# Editing an antibody Fv against TehB

The target is the putative bacterial S-adenosyl-L-methionine-dependent methyltransferase TehB: MWDERYNEDEYVYGKLPNDFLAENYEVIPKGKVLSLAEGEGRNAVFLALQGYDVTAVDASKIGLEKAQKLAEEKGVKITTILANLEDFEIQPESWDGIVSIFCPLTEQARQTLHQKVIQGLKENGIFLLEAYTPEQIEFGTGGGKSADYMTSKESLEKDIQALKILKLHKIVRRVVEGKYHTGMASVVQLIAVKA

The starting Fv, numbered sequentially along each chain, is: VH: EVQLVESGGGLVQPKGSLKLSCAASGFIFSFHFMNWVRQAPGKGLEWVARIGIKSVNYVTYYADSVKDRFTISRDDSQSMLYLQMNNLKTEDTAMYYCVRNMDGYWGQGTSVTVSS VL: DIQMTQSPASLSASVGETVTITCRASGNVDILVAWFQQKQGKSPQLLVYNANFLEDGVPSRFSGSGSGTQYSLKINSLQPEDFGSYYCQHFLSVPRTFGGGTKLEIK

This is the structural model for those sequences.
């Protein structure tokens, strides 16, 4: 499914970073950043341009090949790992930042991944997330139609109880991220620190 | 090598105008937020303005002390940052620094003196 | 807006001493604090970010600490090249205000 969607010359989610990440990346300490469900590299390449040591994880081989191409085009280096996030192990206390932008997982898989995120962060490391909320289904501008793939503010807050929340809010905003993620969207935004 | 070179400073009378420029090189300018920070003679640092990148629709922010008088802008095709300063006051006298992302890349500054 | 109150405003110390500069935020800034060094006639240089992370190339005798509203920069075994001015800055929100500065002079 993801390989077929990415099997185009066009970057289907665009080449520019997610707006929430672009506005807030400075909260992430300089160092190693893990980008979950990166896809075509728009966020990983942006972070590498800022000087981070970026590893991008995605289940799509074609997506990650396009991410490496984008990195070469911009003159930066990224590391890619082909993996399903349901099976992906995050090395404990290894990451200065972990980024999750519109990561499509079921609620159960998401809960498991978030526990691995908490353990994977270094002291003072940052988890930065933007995700579609259940209300997004009514907008039809991205994220599909299954509520199980949506992230409620309440479920997210429960998942990351061990982190200190710096920002957590639900908003409706315009998203412009290529042909599949463009329009008004209901999202939840999180910045949390492992203190 | 990242370089930020400010220009356009000088002596100007109160209520006058001045436009500062910052030429950037050694990095992909269009992917970096840019700032102006100033320092009055013998005083501390004051953040002045910030401008975002294309993906955030070039959003701008200003310190209250300069709001509605100063305009930050950028030209990504020429890797240039600008600060248009209108209705200048003597308290605007300072060294003005061009700053990339606030992450430790500062120009050497350009001096602005507002005096009658 | 969050104000940063930095102390002391000036400080004299001898080479080899340990000094501490403090910065108090008027609201919780949750470790989003940076420290800058400015030598006379030069542009500021980043020393510490996110309260306690050292910028590459900064000597290990510098350290940052703090949480909430209280932050400190410590310089162990002061060297002649360390004199100058020091500024804290928060970056939680806009405006990204600086502290008033601390002028460190060597006796």
């Amino acid at each position: 499914m993801w390989d077929e969607r990415y099997n185009e010359d066009e970057y289907v989610y665009g080449k520019l970073p997610n707006d929430f990440l672009a506005e807030n990346y400075e909260v992430i300490p300089k160092g190693k950043v893990l980008s979950l469900a990166e896809g075509e590299g728009r966020n990983a390449v942006f972070l590498a341009l800022q000087g981070y040591d970026v590893t991008a994880v995605d289940a799509s081989k074609i997506g990650l090949e396009k991410a490496q191409k984008l990195a070469e085009e911009k003159g930066v280096k990224i590391t890619t790992i082909l993996a399903n996030l349901e099976d992906f192990e995050i090395q404990p206390e290894s990451w200065d930042g972990i980024v999750s932008i519109f990561c499509p997982l079921t609620e159960q898989a998401r809960q498991t991944l978030h526990q691995k995120v908490i353990q994977g962060l270094k002291e003072n490391g940052i988890f930065l997330l933007e995700a579609y909320t259940p209300e997004q289904i009514e907008f039809g501008t991205g994220g599909g139609k299954s509520a199980d793939y949506m992230t409620s503010k309440e479920s997210l807050e429960k998942d990351i109880q061990a982190l200190k929340i710096l920002k957590l809010h639900k908003i409706v905003r315009r998203v412009v991220e290529g042909k599949y993620h463009t329009g008004m969207a209901s999202v939840v935004q999180l910045i949390a620190v492992k203190a | 090598e990242v370089q930020l070179v400010e220009s356009g400073g000088g002596l100007v009378q109160p209520k006058g105008s001045l436009k500062l420029s910052c030429a950037a090189s050694g990095f992909i300018f269009s992917f970096h937020f840019m700032n102006w920070v100033r320092q009055a003679p013998g005083k501390g640092l004051e953040w002045v303005a910030r401008i975002g990148i294309k993906s955030v629709n070039y959003v701008t922010y200003y310190a209250d002390s300069v709001k509605d008088r100063f305009t930050i802008s950028r030209d990504d095709s020429q890797s240039m940052l600008y600060l248009q300063m209108n209705n200048l006051k003597t308290e605007d006298t300072a060294m003005y620094y061009c700053v990339r992302n606030m992450d430790g890349y500062w120009g050497q500054g350009t001096s602005v003196t507002v005096s009658s | 807006d969050i104000q940063m109150t930095q102390s002391p405003a000036s400080l004299s110390a001898s080479v080899g001493e340990t000094v501490t500069i403090t910065c108090r935020a008027s609201g919780n800034v949750d470790i989003l604090v940076a420290w800058f060094q400015q030598k006379q006639g030069k542009s500021p240089q980043l020393l510490v970010y996110n309260a306690n992370f050292l910028e590459d190339g900064v000597p290990s005798r510098f350290s940052g600490s703090g949480s909430g509203t209280q932050y400190s920069l410590k310089i162990n075994s002061l060297q002649p090249e360390d004199f100058g001015s020091y500024y804290c800055q928060h970056f939680l929100s806009v405006p990204r205000t600086f502290g008033g500065g601390t002028k460190l002079e060597i006796k």

Every structure and outcome here comes from a model's prediction, not from an experiment.

## Step 1: VL Y49E/N50F

What does VL Y49E/N50F do to predicted binding? It impairs it severely, so the starting design remains the parent sequence.

Framework residue VL Y49 rests against target P29 and K30, while VL N50 in CDR-L2 touches P29 and hydrogen-bonds to the target's V27 backbone. The variant has no reliable pose. Losing the ring or the hydrogen bond could explain this.

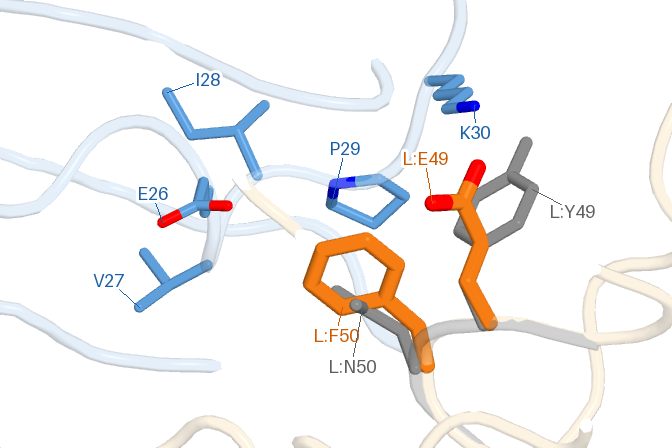
VL Y49E/N50F overlaid on the parent's pose near target E26–K30, with old side chains gray, new ones orange and target residues blue. Dashes in these pictures mark polar contacts in a single prediction; the text follows the consensus of the predictions, so the two can differ.

## Step 2: VL R96N

Is predicted binding diminished in the VL R96N variant? Yes, greatly, and the edit is dropped.

VL R96 in CDR-L3 forms a salt bridge with E26 on a target helix. Asparagine is shorter and neutral, and the model can no longer place the antibody with confidence. The charge pair appears to be an anchor.

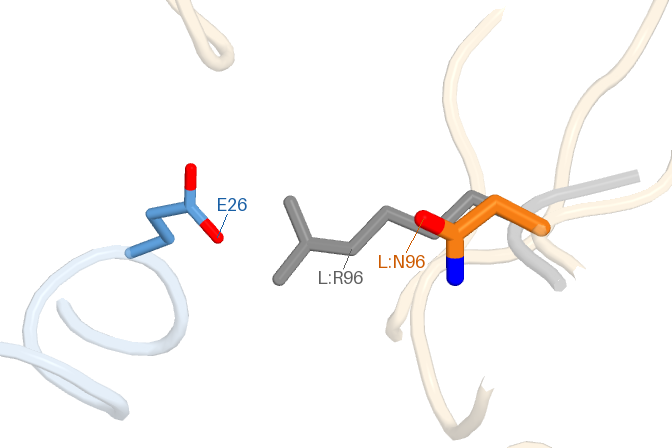
VL R96N beside target E26.

## Step 3: VH S55G

Is VH S55G modelled as a stronger binder, a weaker one, or unchanged? A much weaker one, so serine stays.

VH S55 in CDR-H2 sits against target loop residues L16 and P17, whereas glycine only grazes L16 and D19. Removing the side chain probably costs a close fit and may loosen the CDR.

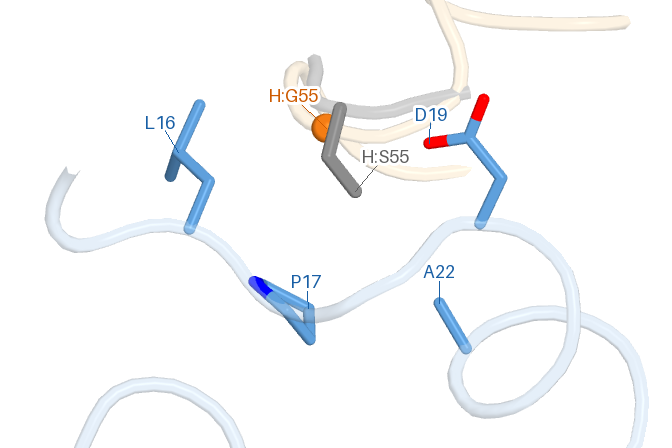
VH S55G with target L16, P17, D19 and A22.

## Step 4: VH I53D/S55R and VL L32F/N52Y

Does this set give better predicted affinity than the parent sequence has? No, far poorer, and it is discarded.

In the parent, VH I53 contacts target P17 and F46, next to VH S55. VL L32 contacts target V27, and VL N52 hydrogen-bonds to target N124. No dependable pose emerges afterward. Charges on a nonpolar patch are plausible culprits, but so are the bulkier VL rings.

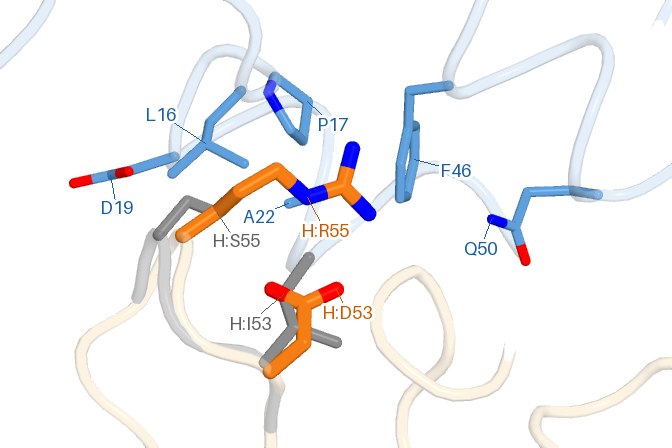
VH I53D/S55R overlaid on the parent's pose near target L16, P17 and F46.

## Step 5: VH V56L

For predicted binding, is VH V56L an upgrade or a downgrade? Neither; it is a sideways move and is not kept.

Valine in CDR-H2 lies against target helix residues D19 and E23, and leucine also reaches A22. However, VH I53, K54 and S55 lose touch with target F46, L16 and P17, respectively. The gain and losses seem to cancel.

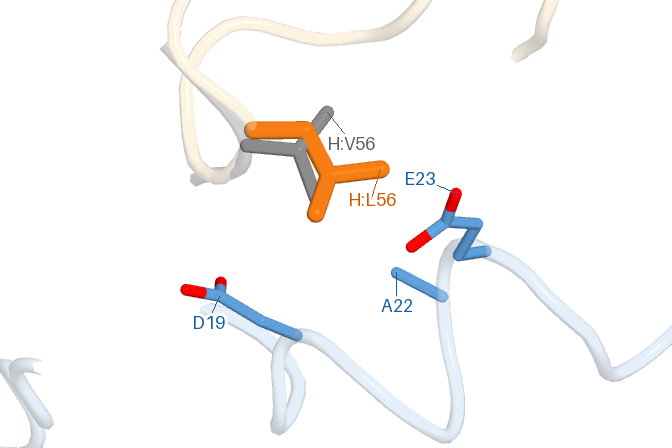
VH V56L with target D19, A22 and E23.

## Step 6: VH F31N/N101F/D103E and VL R96H

How do these edits affect predicted binding? They impair it badly, and none is retained.

VH F31 in CDR-H1 lies against target L16, L49 and K74, and its backbone hydrogen-bonds to Q50. In CDR-H3, VH N101 hydrogen-bonds to target Y25 and Q50, while VH D103 brushes target K30. The variant cannot be placed reliably. Replacing VL R96 may be enough, given step 2, though the other edits could contribute.

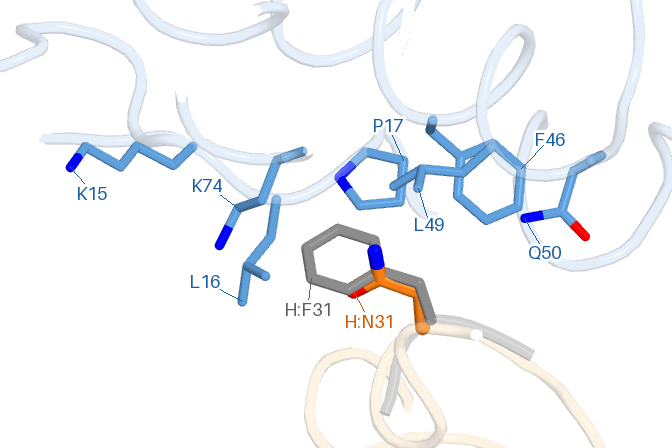
VH F31N overlaid on the parent's pose near target L16, L49, Q50 and K74.

## Step 7: VH H32F/K54L

Is predicted binding diminished by VH H32F/K54L? No, it is enhanced, and this variant becomes the parent sequence.

VH H32 in CDR-H1 hydrogen-bonds to the backbone of target L49; phenylalanine gives that up and leans on Q50 instead. At VH 54, leucine keeps lysine's contact with target L16. An uncharged side chain should suit that greasy neighbor, but either edit could supply the gain.

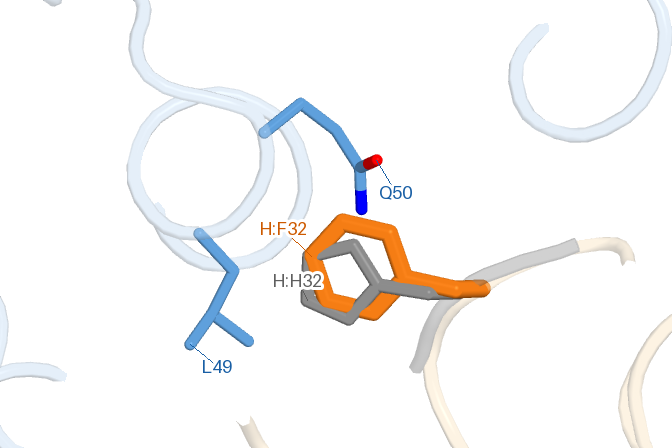
VH H32F with target L49 and Q50.

## Step 8: VH M102G and VL N50R

Is this pair predicted to bind more strongly, more weakly, or the same? Far more weakly, so it is set aside.

VH M102 in CDR-H3 only skims target E26, and glycine makes no lasting contact. Arginine at VL 50 keeps the bond to target V27, adds one to N124's backbone, and touches P29 and I126. These extra contacts do not explain the loss. Glycine may destabilize CDR-H3, or arginine may fit poorly.

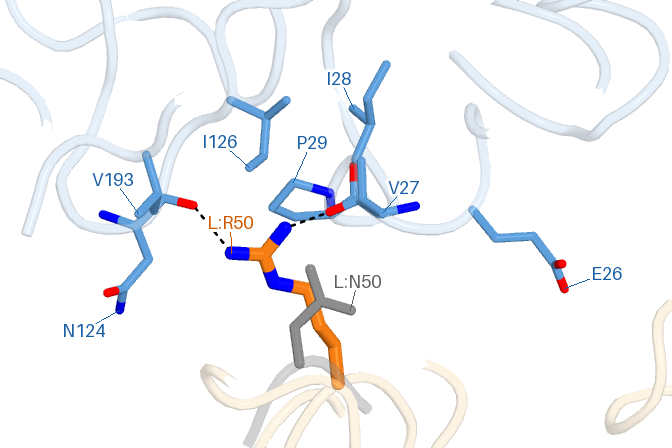
VL N50R with target V27, P29, N124 and I126.

## Step 9: VL F91H

Does VL F91H give better predicted affinity than the parent sequence has? Yes, and it is carried forward.

Phenylalanine in CDR-L3 grazes target E26 and V27, histidine grazes only E26, and VL I31 loses its contact with target N124. The contacts do not account for the gain, though a more polar ring may sit better near the charged E26.

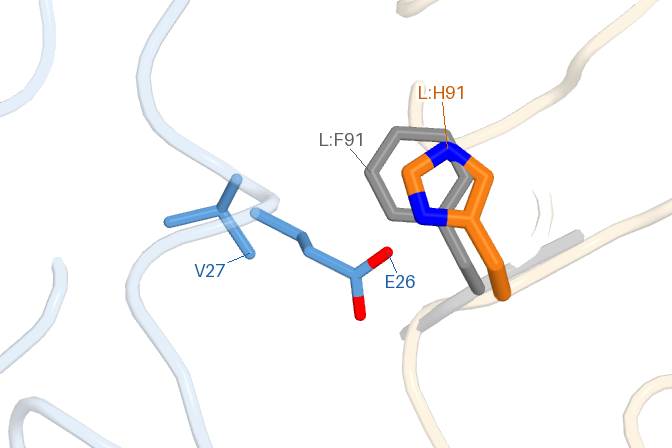
VL F91H with target E26 and V27.

## Step 10: VH F31Y/D103M

Is VH F31Y/D103M a predicted upgrade or downgrade? A large downgrade, and the parent sequence stands.

Tyrosine keeps target L49 and gains F46, but loses L16, K74 and the backbone bond to Q50. Methionine meets target E26, where aspartate had no stable contact. VH N101 trades its hydrogen bond to target Q50 for one to E26, and VH V56 leaves target E23. The interface seems to shift as a whole.

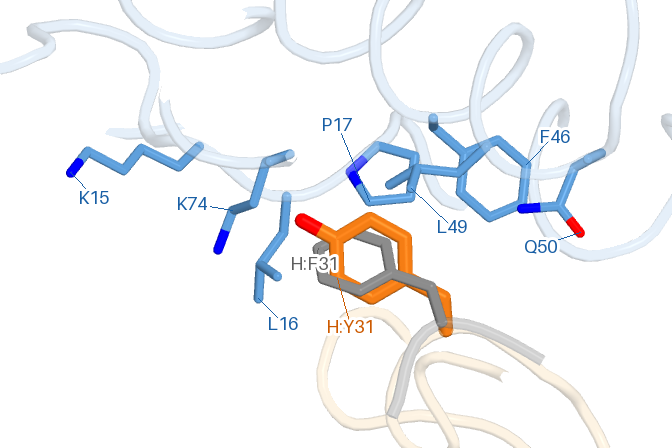
VH F31Y with target L16, F46, L49, Q50 and K74.

## Step 11: VH I28V/N101H and VL L32V/R96K

What happens to predicted binding with this set? It drops sharply, and the set is rejected.

Shortening VH I28 in CDR-H1 keeps target L49 but loses K74, while valine at VL 32 still meets target V27. Histidine at VH 101 touches target Y25 and bonds to E26, giving up the bonds to Y25 and Q50. VH F31 slips from target L16 and K74 toward F46. Lysine at VL 96 hardly reaches target E26, suggesting that positive charge alone is insufficient there.

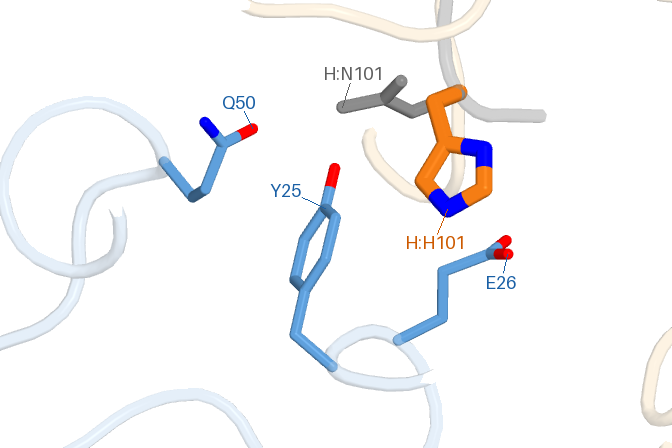
VH N101H with target Y25, E26 and Q50.

## Step 12: VH F31Y/V56L

Is predicted binding diminished by VH F31Y/V56L? No, it is about the same, and neither edit is adopted here.

Tyrosine exchanges target L16 for F46 while holding L49, K74 and Q50. Leucine again adds target A22, and VH S55 loses target P17. Tyrosine thus appears tolerated, which points to VH D103M, or its pairing with tyrosine, as the trouble in step 10.

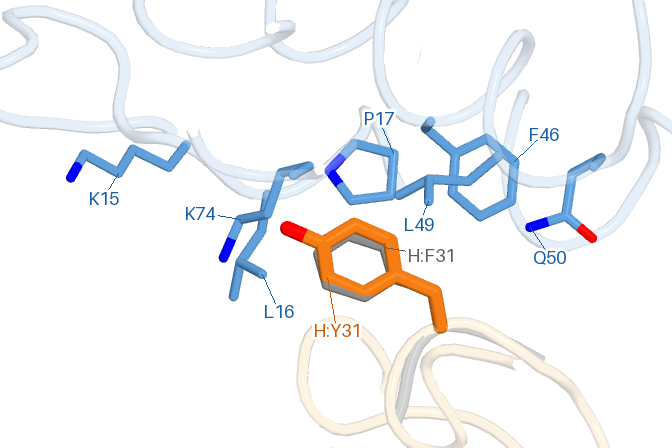
VH F31Y with target L16, F46, L49, Q50 and K74.

## Step 13: VH S30D/F31Y and VL I31F/V94F

Is this variant modelled as stronger, weaker, or unchanged? Stronger, and it becomes the parent sequence.

This time tyrosine keeps all of phenylalanine's contacts, adds target F46 and hydrogen-bonds to the K15 backbone. In CDR-L1, VL I31 only brushes target V193, but phenylalanine settles against both L166 and V193, nonpolar strand residues. VH S55 gains a bond to the target's P17 backbone. VH 30 and VL 94 make no persistent contact before or after. The improved fit at VH 31 and VL 31 plausibly helps, but no edit is isolated.

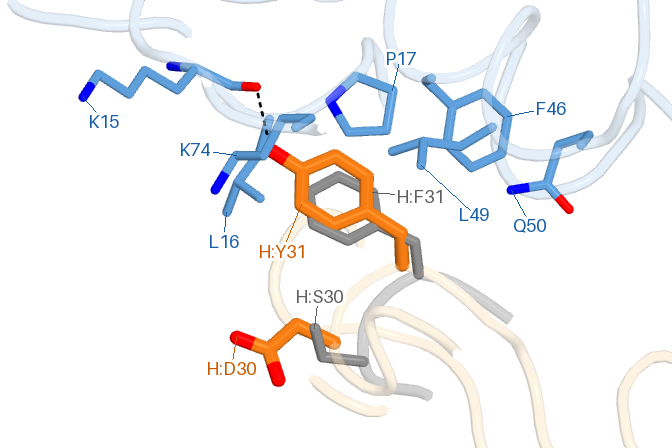
VH S30D/F31Y with target K15, L16, F46, L49, Q50 and K74.

## Step 14: VH N101Q and VL D30N/H91Y/F94I

Do these edits give better predicted affinity than the parent sequence has? No, much poorer, so they are left behind.

The longer glutamine keeps the bond to target Y25 but loses Q50 and presses on E26, as VH M102 now does. Neutralizing VL D30 in CDR-L1 reduces its salt bridge with target K164 to a hydrogen bond. VL 91 and 94 remain marginal. VH S55, VH V56 and VL F31 lose target P17, E23 and L166, respectively. Even conservative edits seem able to unsettle the fit.

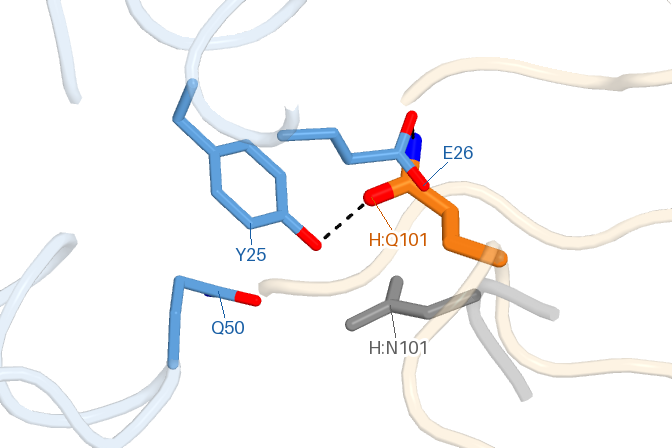
VH N101Q with target Y25, E26 and Q50.

## Step 15: VH Y31G/V56A and VL F53L/E55S

Is this set a predicted upgrade or downgrade? A steep downgrade, and it goes no further.

Every side chain shrinks. Besides trimming VH Y31 and V56, the edits remove two CDR-L2 features: VL F53's ring against target P29 and N124, and VL E55's salt bridge with target K30. The model finds no trustworthy pose, perhaps because so much contact surface disappears together.

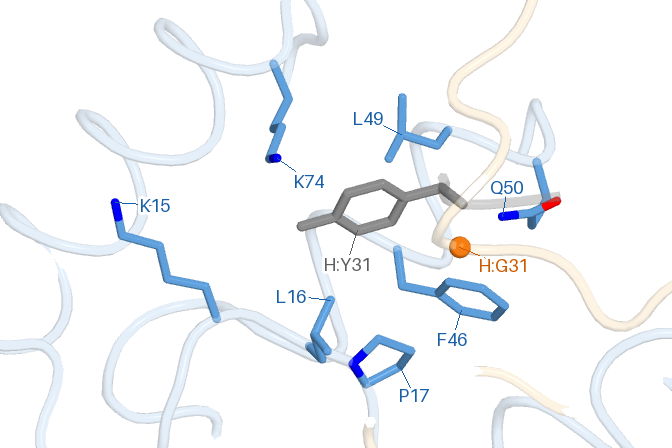
VH Y31G overlaid on the parent's pose near target K15, L16, F46, L49 and K74.

## Step 16: VH F32T

What does VH F32T do to predicted binding? It impairs it heavily, so phenylalanine stays.

The ring lies on target Q50, whereas threonine makes no lasting contact. VH I28 also loses target K74, and VH Y31 loses target F46 and the K15 bond. A ring here probably braces the rest of CDR-H1.

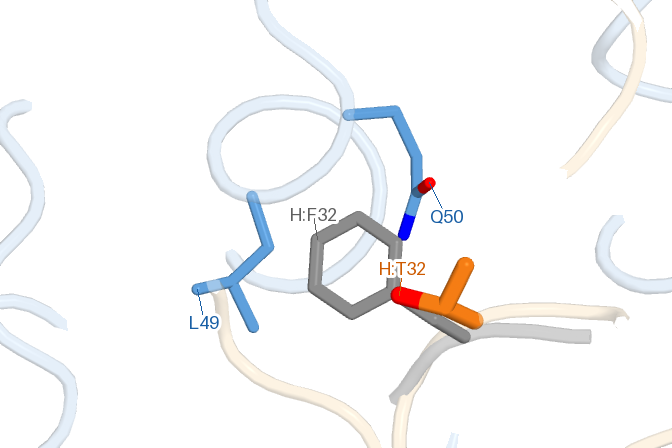
VH F32T with target L49 and Q50.

## The resulting design

The best design comes from step 13 and carries VH S30D/F31Y/H32F/K54L and VL I31F/F91H/V94F. It is predicted to bind far better than the start, with a confidently modelled interface.

Its sequence is: VH: EVQLVESGGGLVQPKGSLKLSCAASGFIFDYFFMNWVRQAPGKGLEWVARIGILSVNYVTYYADSVKDRFTISRDDSQSMLYLQMNNLKTEDTAMYYCVRNMDGYWGQGTSVTVSS VL: DIQMTQSPASLSASVGETVTITCRASGNVDFLVAWFQQKQGKSPQLLVYNANFLEDGVPSRFSGSGSGTQYSLKINSLQPEDFGSYYCQHHLSFPRTFGGGTKLEIK

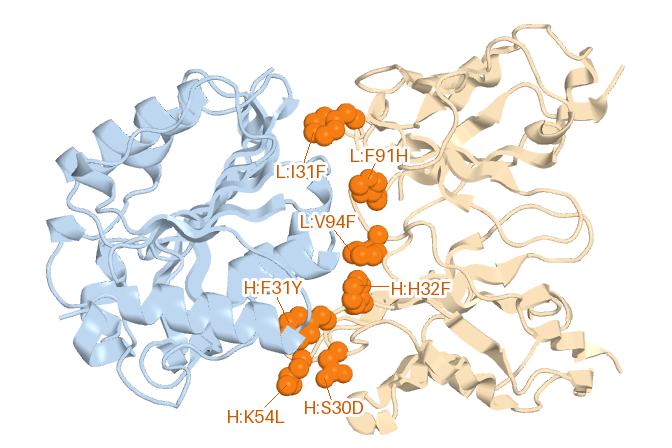
The final complex, with the target pale blue, the binder pale orange and side chains that differ from the start as orange spheres.

## What this target wants

The predictions favor nonpolar cover over target L16, P17, F46 and L49, with its bordering Q50: rings at VH 31 and 32, and aliphatic side chains at VH 28, 53 and 54. Serine suits VH 55, and valine or leucine suits VH 56. In the best design, VL F31 also covers target L166 and V193, and VL Y49 and F53 rest on the target's P29–K30 loop.

Among polar contacts, they favor arginine at VL 96, which joins VH R50 in pairing with target E26, and histidine nearby at VL 91. The best design also keeps VL D30 and E55 opposite target K164 and K30, VH N101 bridging target Y25 and Q50, and VL N50 bonded to the target's V27 backbone, although no single edit tests these.

The clearest things to avoid are asparagine in place of VL R96, glycine at VH 55 and threonine at VH 32. Edits to CDR-H3 also fare poorly, though always in combination. An added contact is no guarantee of better predicted binding, especially when neighboring residues lose theirs.